Q: The target is an archaeal Pcc1-like subunit of the KEOPS complex, and the binder is an antibody Fv, numbered sequentially along each chain.

Target: MAVETTIELDYGSEEEAIAVMEAIEPDNAPYAEAERSGSRLIIRARSSTAGQMLHTMEDLLACVKVAEDAFRATR

Starting design: VH: QVQLVESGGGVAQPGRSLRLSCAASGFTFMYSAMHWVRQAPGKGLEWVAGIRQVGDDIYYTDSVKGRFTISRDNSRSTLYLDINSLRAEDTAVYYCARLPKIDYSHALGLWGLGTLVTVSS VL: DIQVTQSPSSLSAFVGDRVTITCRASQGDDDFFNWYQQKPGRAPKLLISSGSYLQRGVPSRFTASGSGTHFTLTISSLQPEDFATYYCQQLYLSYRLAFGGGTKVDIK

Predicted structure:
Amino acid sequence: MAVETTIELDYGSEEEAIAVMEAIEPDNAPYAEAERSGSRLIIRARSSTAGQMLHTMEDLLACVKVAEDAFRATR
Amino acid sequence: QVQLVESGGGVAQPGRSLRLSCAASGFTFMYSAMHWVRQAPGKGLEWVAGIRQVGDDIYYTDSVKGRFTISRDNSRSTLYLDINSLRAEDTAVYYCARLPKIDYSHALGLWGLGTLVTVSS
Amino acid sequence: DIQVTQSPSSLSAFVGDRVTITCRASQGDDDFFNWYQQKPGRAPKLLISSGSYLQRGVPSRFTASGSGTHFTLTISSLQPEDFATYYCQQLYLSYRLAFGGGTKVDIK
Repeated sequence: MAVETTIELDYGSEEEAIAVMEAIEPDNAPYAEAERSGSRLIIRARSSTAGQMLHTMEDLLACVKVAEDAFRATR
Repeated sequence: QVQLVESGGGVAQPGRSLRLSCAASGFTFMYSAMHWVRQAPGKGLEWVAGIRQVGDDIYYTDSVKGRFTISRDNSRSTLYLDINSLRAEDTAVYYCARLPKIDYSHALGLWGLGTLVTVSS
Repeated sequence: DIQVTQSPSSLSAFVGDRVTITCRASQGDDDFFNWYQQKPGRAPKLLISSGSYLQRGVPSRFTASGSGTHFTLTISSLQPEDFATYYCQQLYLSYRLAFGGGTKVDIK
């Protein structure tokens, strides 16, 4: 079985999208890929099961939250 | 270079407390989930605790729950383990280890060199 | 906490032998298995992450397979530098990890 998830994040500026991409860009590309176009990020992840995807999405959301908070603190 | 350096180990009596620290460098610490793993002399690896990037999702192995506290200071790129009510069975080398930012496998790709905690009377 | 059963606990083999190490979890839902090598006095080193993804610098004689609750690490042609203890590690439930008991590999 294969599970795929695509997440699109649309920010108010290119600068925020760059900061968030840095936080979520995988250390190991075989499991997920991220692309930025201007202020928009597209993340594509693959896993064998829904439970594996849940683990990955939990990590992703934690990284996104931290990156957004850090960016907003710097303006 | 990317590294993790543990400190704070030493000899302690049962019932006492120690704070272990893990200093991170060469990567953006706040984007990594972190773990502590220990190894008693001559024994296997035992996972102790884990903490997510924000610091409010925390998990412990059953044998240390209620006695150990994992925490992190993202502004100082430092992970902590507060070890309270020490027991003889807590004697081990303690490693900090990093989880990749996005990884469905949750493999521990970066490890420190470890710090030894010895609990003896 | 869950138990991960790793076998054998130790083995001895000649250089060039094919070596197989097995891990079995007590639960087989949506979990991941990773493999580590540890030499005496050193921190563990990640060899293979789940999905049989060999880490940078790890020789291709190391392979992993399995699914559900049954996972194996194979060394196709044992080399002198492969003397070490090997561990599997399972992820279960929200960042909880469990290691197998380890397999000490000695060269005959």

How does it sit?

A: All structures and binding changes here are computed, not measured. Heavy-chain M30 and Y31 cover a nonpolar helical patch around target A23, V66, A67 and A70. CDR-H3 follows the target loop from E25 to Y31. Heavy-chain R98 and R52 form salt bridges with target D27 and E58, and the light chain meets the helix carrying Q52, H55 and D59.

Q: Does the heavy-chain Y104T mutant, in CDR-H3, lose affinity?

A: No, predicted affinity is preserved. Tyrosine lies against target Y31 and Q52; threonine keeps Y31 and trades Q52 for T56, so the ring seems dispensable.

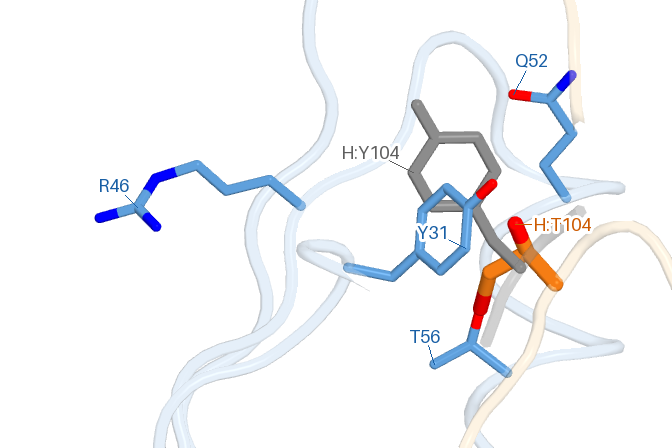
Heavy-chain Y104T near target Y31, Q52 and T56, with the old side chain gray, the new one orange and target residues blue. Each close-up shows one of several predicted models, with close polar atoms joined by dashes; only those that persist from model to model count as bonds in the text.

Q: With heavy-chain Y31R, in CDR-H1, does the binder become less sticky?

A: Yes, far less sticky in the prediction. Tyrosine covers target A23, V66 and A67, whereas the mutant cannot be placed reliably. A charge probably suits that nonpolar patch badly.

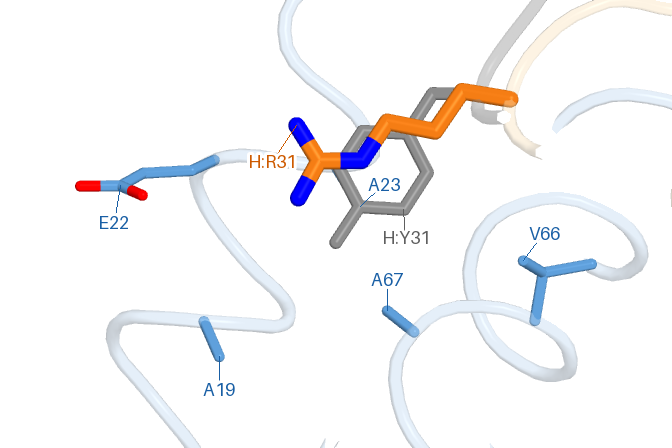
Heavy-chain Y31R near target A23, V66 and A67.

Q: Is heavy-chain Y104H + light-chain Y53G a poorer binder than the best design so far?

A: No, it is predicted to be equivalent. Histidine keeps the contacts with target Y31 and Q52 and hydrogen-bonds to T56. Glycine gives up target P30 and Y31, but the light-chain G51 backbone bonds to Y31, so gains may offset losses.

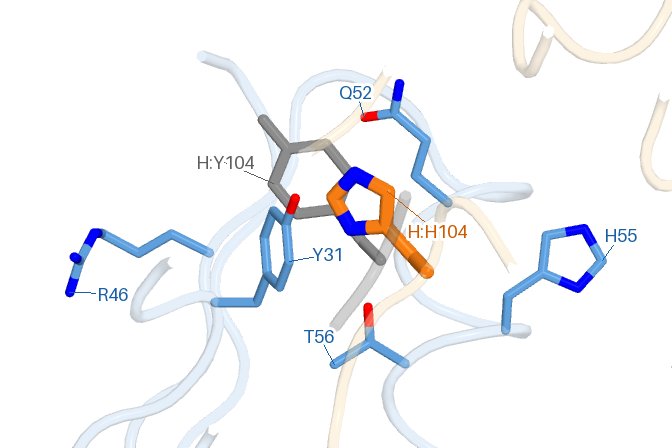
Heavy-chain Y104H near target Y31, Q52 and T56.

Q: Does light-chain Y95D, in CDR-L3, push affinity up or down?

A: Down, by prediction. The hydrogen bond to target D59 disappears, and aspartate sits near target E58, where like charges probably repel.

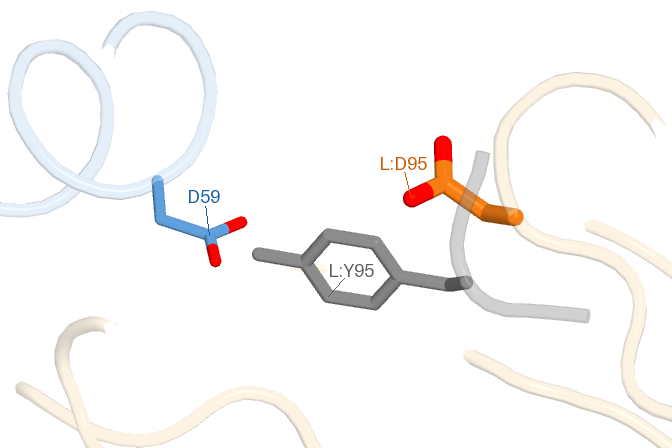
Light-chain Y95D near target D59.

Q: Is light-chain Q55N, in CDR-L2, a help, a hindrance or neither?

A: A predicted hindrance. Glutamine only grazes target N28, and the shorter asparagine makes no lasting contact. Heavy-chain P100 also leaves target D27, but these small changes hardly explain the drop.

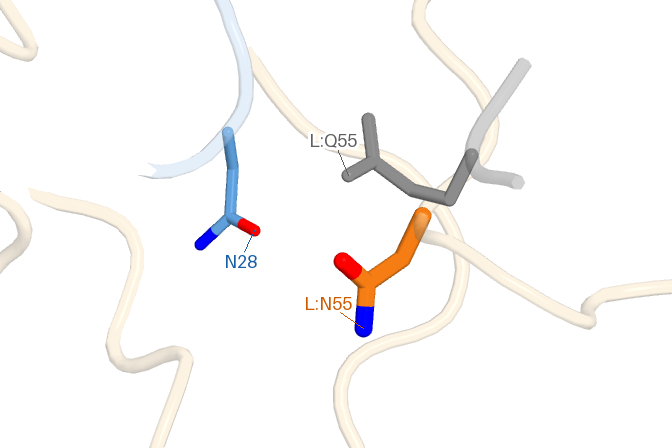
Light-chain Q55N near target N28.

Q: Does heavy-chain Y31K + light-chain L91K lose affinity?

A: Yes, the predicted loss is large. Lysines replace the tyrosine on the nonpolar patch and the leucine against target H55, and no dependable pose emerges. This echoes Y31R, though either mutation could contribute.

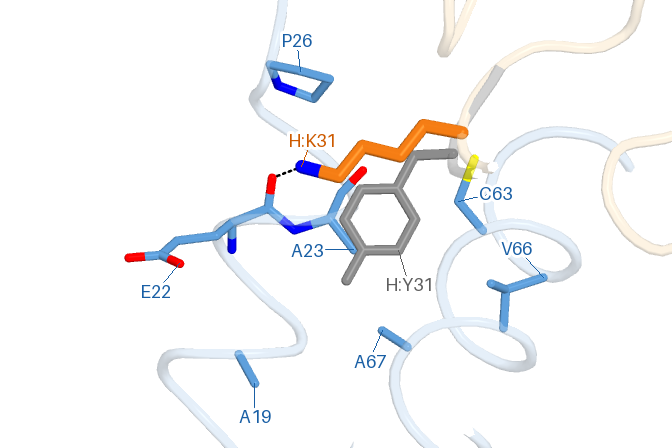
Heavy-chain Y31K near target A23, V66 and A67.

Q: Does heavy-chain Y104I make the binder less sticky?

A: No, it is modelled as equally sticky. Like threonine, isoleucine keeps target Y31 and swaps Q52 for T56, so polarity seems to matter little here.

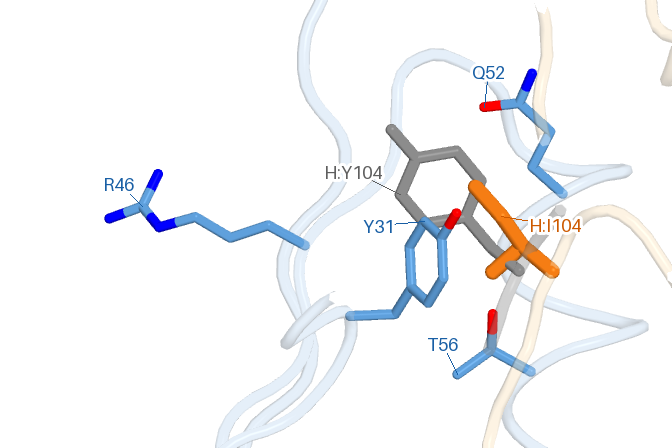
Heavy-chain Y104I near target Y31, Q52 and T56.

Q: Is light-chain D30N + F32H, in CDR-L1, a poorer binder?

A: No, the predictions are about level. Asparagine loses aspartate's hydrogen bond to target T49 and its contact with G51, and just brushes Q52. Histidine hydrogen-bonds to target Q52, where phenylalanine rested against Q52 and H55. New heavy-chain contacts with target A62 may compensate.

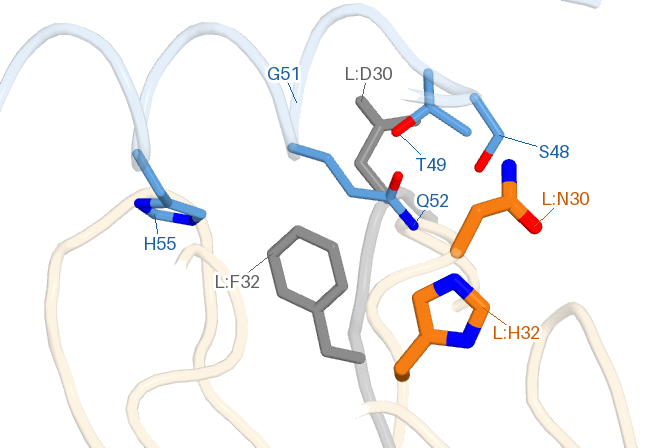
Light-chain D30N + F32H near target T49, G51, Q52 and H55.

Q: Which way does heavy-chain K101Y, in CDR-H3, move affinity?

A: Down, in the model. Lysine hydrogen-bonds to the backbone of target E22 and E25, while the mutant's placement is uncertain. A rigid ring may fit there less well than a flexible, charged chain.

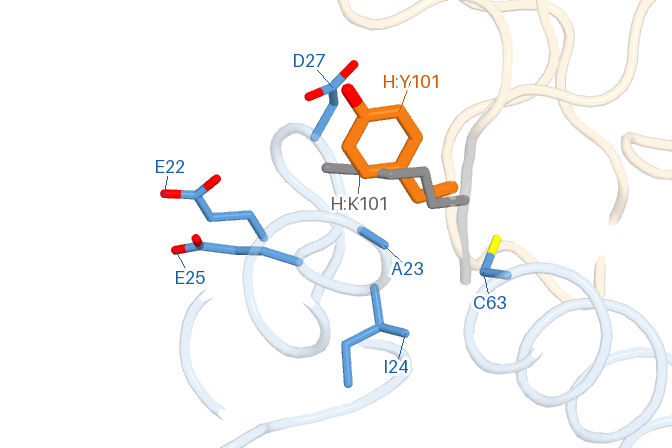
Heavy-chain K101Y near target E22, E25 and D27.

Q: What is the verdict on heavy-chain Y104R?

A: Neither help nor hindrance is predicted. Arginine keeps target Y31 and Q52 and bonds to the R46 backbone, while light-chain Y53 loses target Y31. This position appears to accept even a charge.

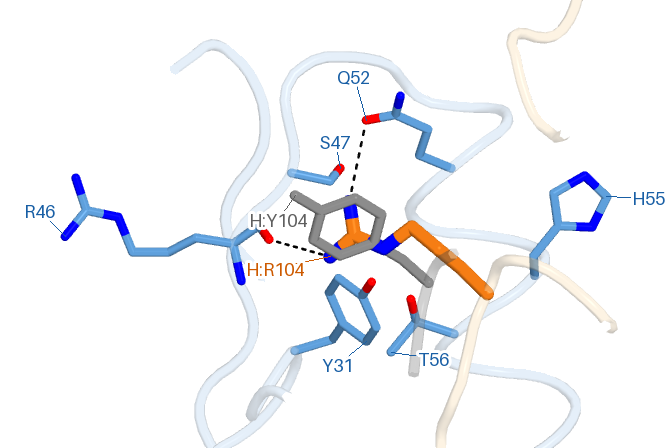
Heavy-chain Y104R near target Y31, R46 and Q52.

Q: Does light-chain Y95H cost affinity?

A: No, computed affinity holds. The hydrogen bond moves from target D59 to E58. Unlike aspartate, histidine can donate a bond to these acids, which may be why it is tolerated.

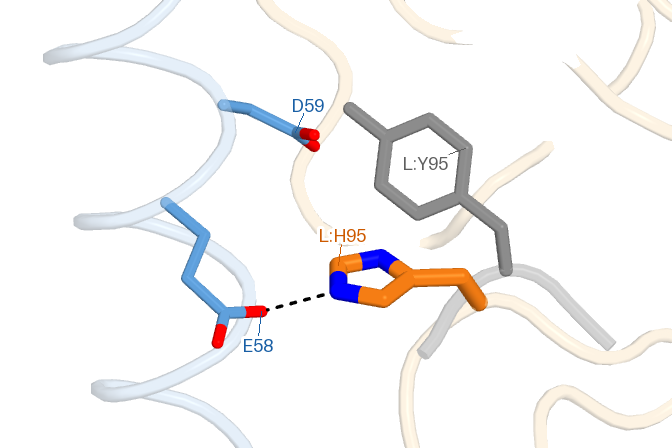
Light-chain Y95H near target E58 and D59.

Q: Is the binder less sticky with heavy-chain Y31K + light-chain Q55T?

A: Yes, it is expected to be much less sticky. The ring over target A23, V66 and A67 and the glutamine near N28 are replaced, and the pose is unreliable. The resemblance to Y31R points to the lysine, without isolating it.

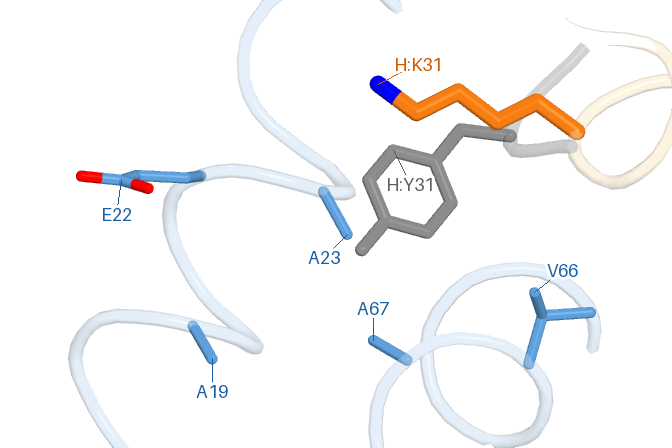
Heavy-chain Y31K near target A23, V66 and A67.

Q: Is heavy-chain M30W + light-chain D30S a poorer binder?

A: Yes, far poorer by prediction, with no trustworthy pose. Methionine lay against target V66 and A70, and aspartate bonded to T49. That bond was lost harmlessly in the D30N pair, so tryptophan's bulk is the likelier, though unproven, cause.

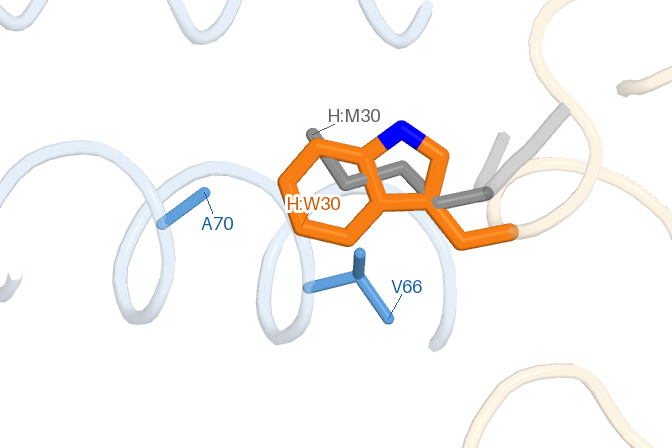
Heavy-chain M30W near target V66 and A70.

Q: Does heavy-chain P100Q + H106F, in CDR-H3, push affinity up or down?

A: Up, by prediction, and this becomes the best design so far. Histidine only skimmed target H55, whereas phenylalanine nestles among target Y31, H55, T56 and D59. Glutamine keeps proline's contact with target D27. Heavy-chain K101 trades its bonds to target E22 and E25 for a backbone bond with D27, and heavy-chain I102 leaves target L60 and gains N28. Fuller packing and a shifted loop could both contribute, so neither mutation gets sole credit.

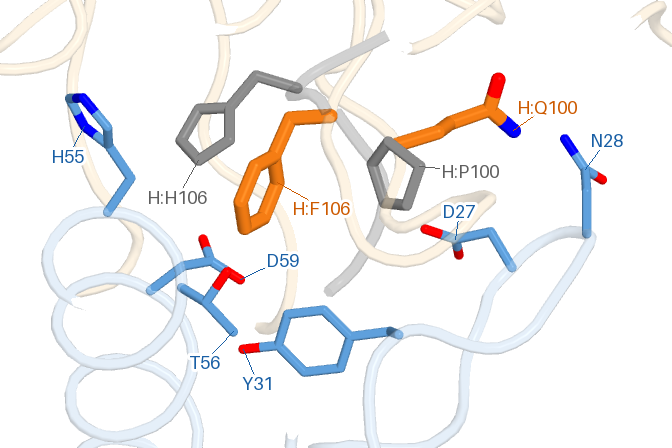
Heavy-chain P100Q + H106F near target D27, Y31, H55, T56 and D59.

Q: Added to that design, does light-chain Y92T, in CDR-L3, help or hinder?

A: Neither, in the model. A glancing contact with target H55 becomes a hydrogen bond from the binder's backbone, which suggests the side chain matters little.

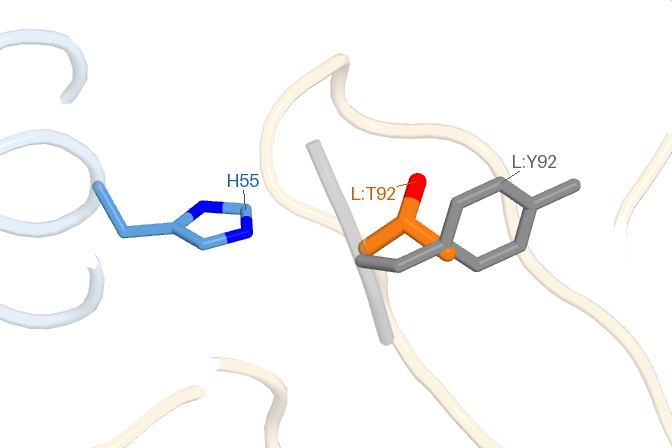
Light-chain Y92T near target H55.

Q: Does heavy-chain R52N, in CDR-H2, lose affinity?

A: No, it gains predicted affinity and is carried forward in the best design so far. The salt bridge to target E58 goes, as does light-chain D30's bond to T49. Asparagine and heavy-chain V54 now rest on target A62, and light-chain L91 on H55. The smaller side chain may allow a closer fit that outweighs the salt bridge.

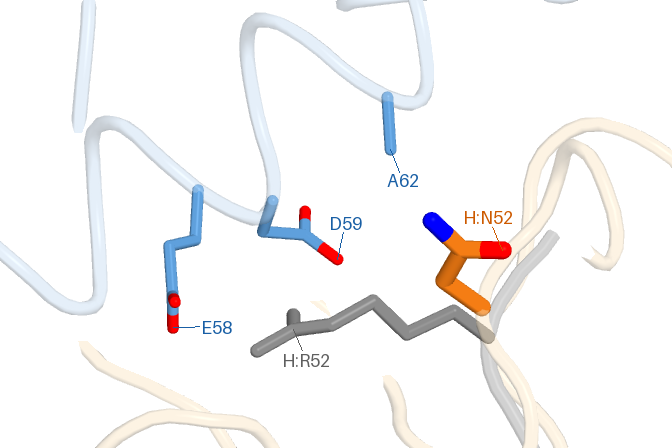
Heavy-chain R52N near target E58, D59 and A62.

Q: Does light-chain F32I leave the binder less sticky?

A: No, predicted stickiness is about the same. Isoleucine covers target Q52 and H55 as phenylalanine did, although light-chain Y95 loses H55. An aromatic ring seems unnecessary.

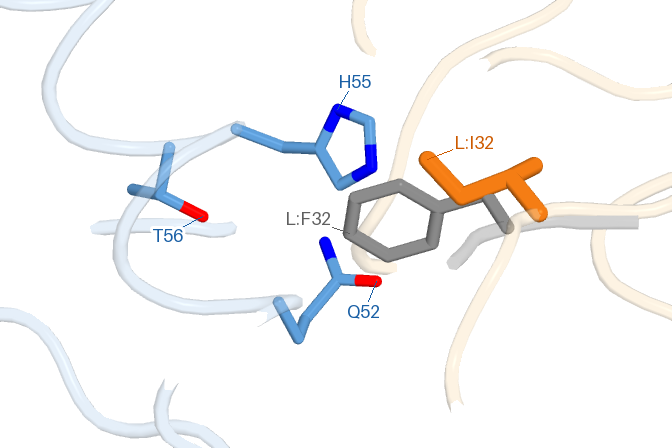
Light-chain F32I near target Q52 and H55.

Q: Is heavy-chain M30Y + Q53I a poorer binder than the best design so far?

A: Yes, it is computed to be far poorer. Tyrosine loses target A70 and scarcely reaches V66. Isoleucine keeps target A62, C63 and V66 but cannot make glutamine's hydrogen bond to D59. Heavy-chain V54 and Q100 also lose contacts, and a new salt bridge from heavy-chain K101 to target D59 does not rescue it. Either mutation could be responsible.

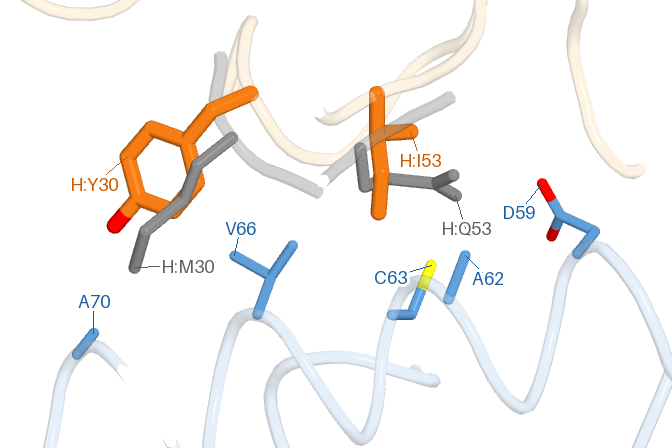
Heavy-chain M30Y + Q53I near target D59, A62, C63, V66 and A70.

Q: Which design comes out best overall?

A: The one with heavy-chain R52N + P100Q + H106F. It is predicted to bind far better than the start, with moderate confidence in its interface.

Final design: VH: QVQLVESGGGVAQPGRSLRLSCAASGFTFMYSAMHWVRQAPGKGLEWVAGINQVGDDIYYTDSVKGRFTISRDNSRSTLYLDINSLRAEDTAVYYCARLQKIDYSFALGLWGLGTLVTVSS VL: DIQVTQSPSSLSAFVGDRVTITCRASQGDDDFFNWYQQKPGRAPKLLISSGSYLQRGVPSRFTASGSGTHFTLTISSLQPEDFATYYCQQLYLSYRLAFGGGTKVDIK

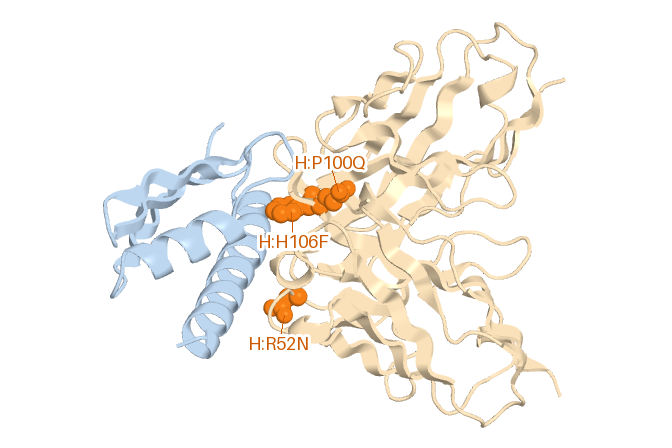
The whole final complex, with the target pale blue, the binder pale orange and the changed side chains as orange spheres.

Q: What does this target want from a binder?

A: The predictions favor uncharged cover for target A23, V66, A67 and A70, supplied by heavy-chain M30 and Y31. They favor heavy-chain F106 against target Y31, H55, T56 and D59, tested only together with Q100, and a compact asparagine at heavy-chain 52 beside target A62. Target D27 is held by heavy-chain R98, Q100 and K101, while the acidic E58 and D59 suit hydrogen-bond donors such as heavy-chain Q53 and tyrosine or histidine at light-chain 95. Heavy-chain 104 and light-chain 32 and 92 tolerate the substitutions tried.

The predictions argue against a positive charge at heavy-chain 31, aspartate at light-chain 95, tyrosine at heavy-chain 101 and asparagine at light-chain 55. Large rings at heavy-chain 30 also look risky, though they appear only alongside other mutations.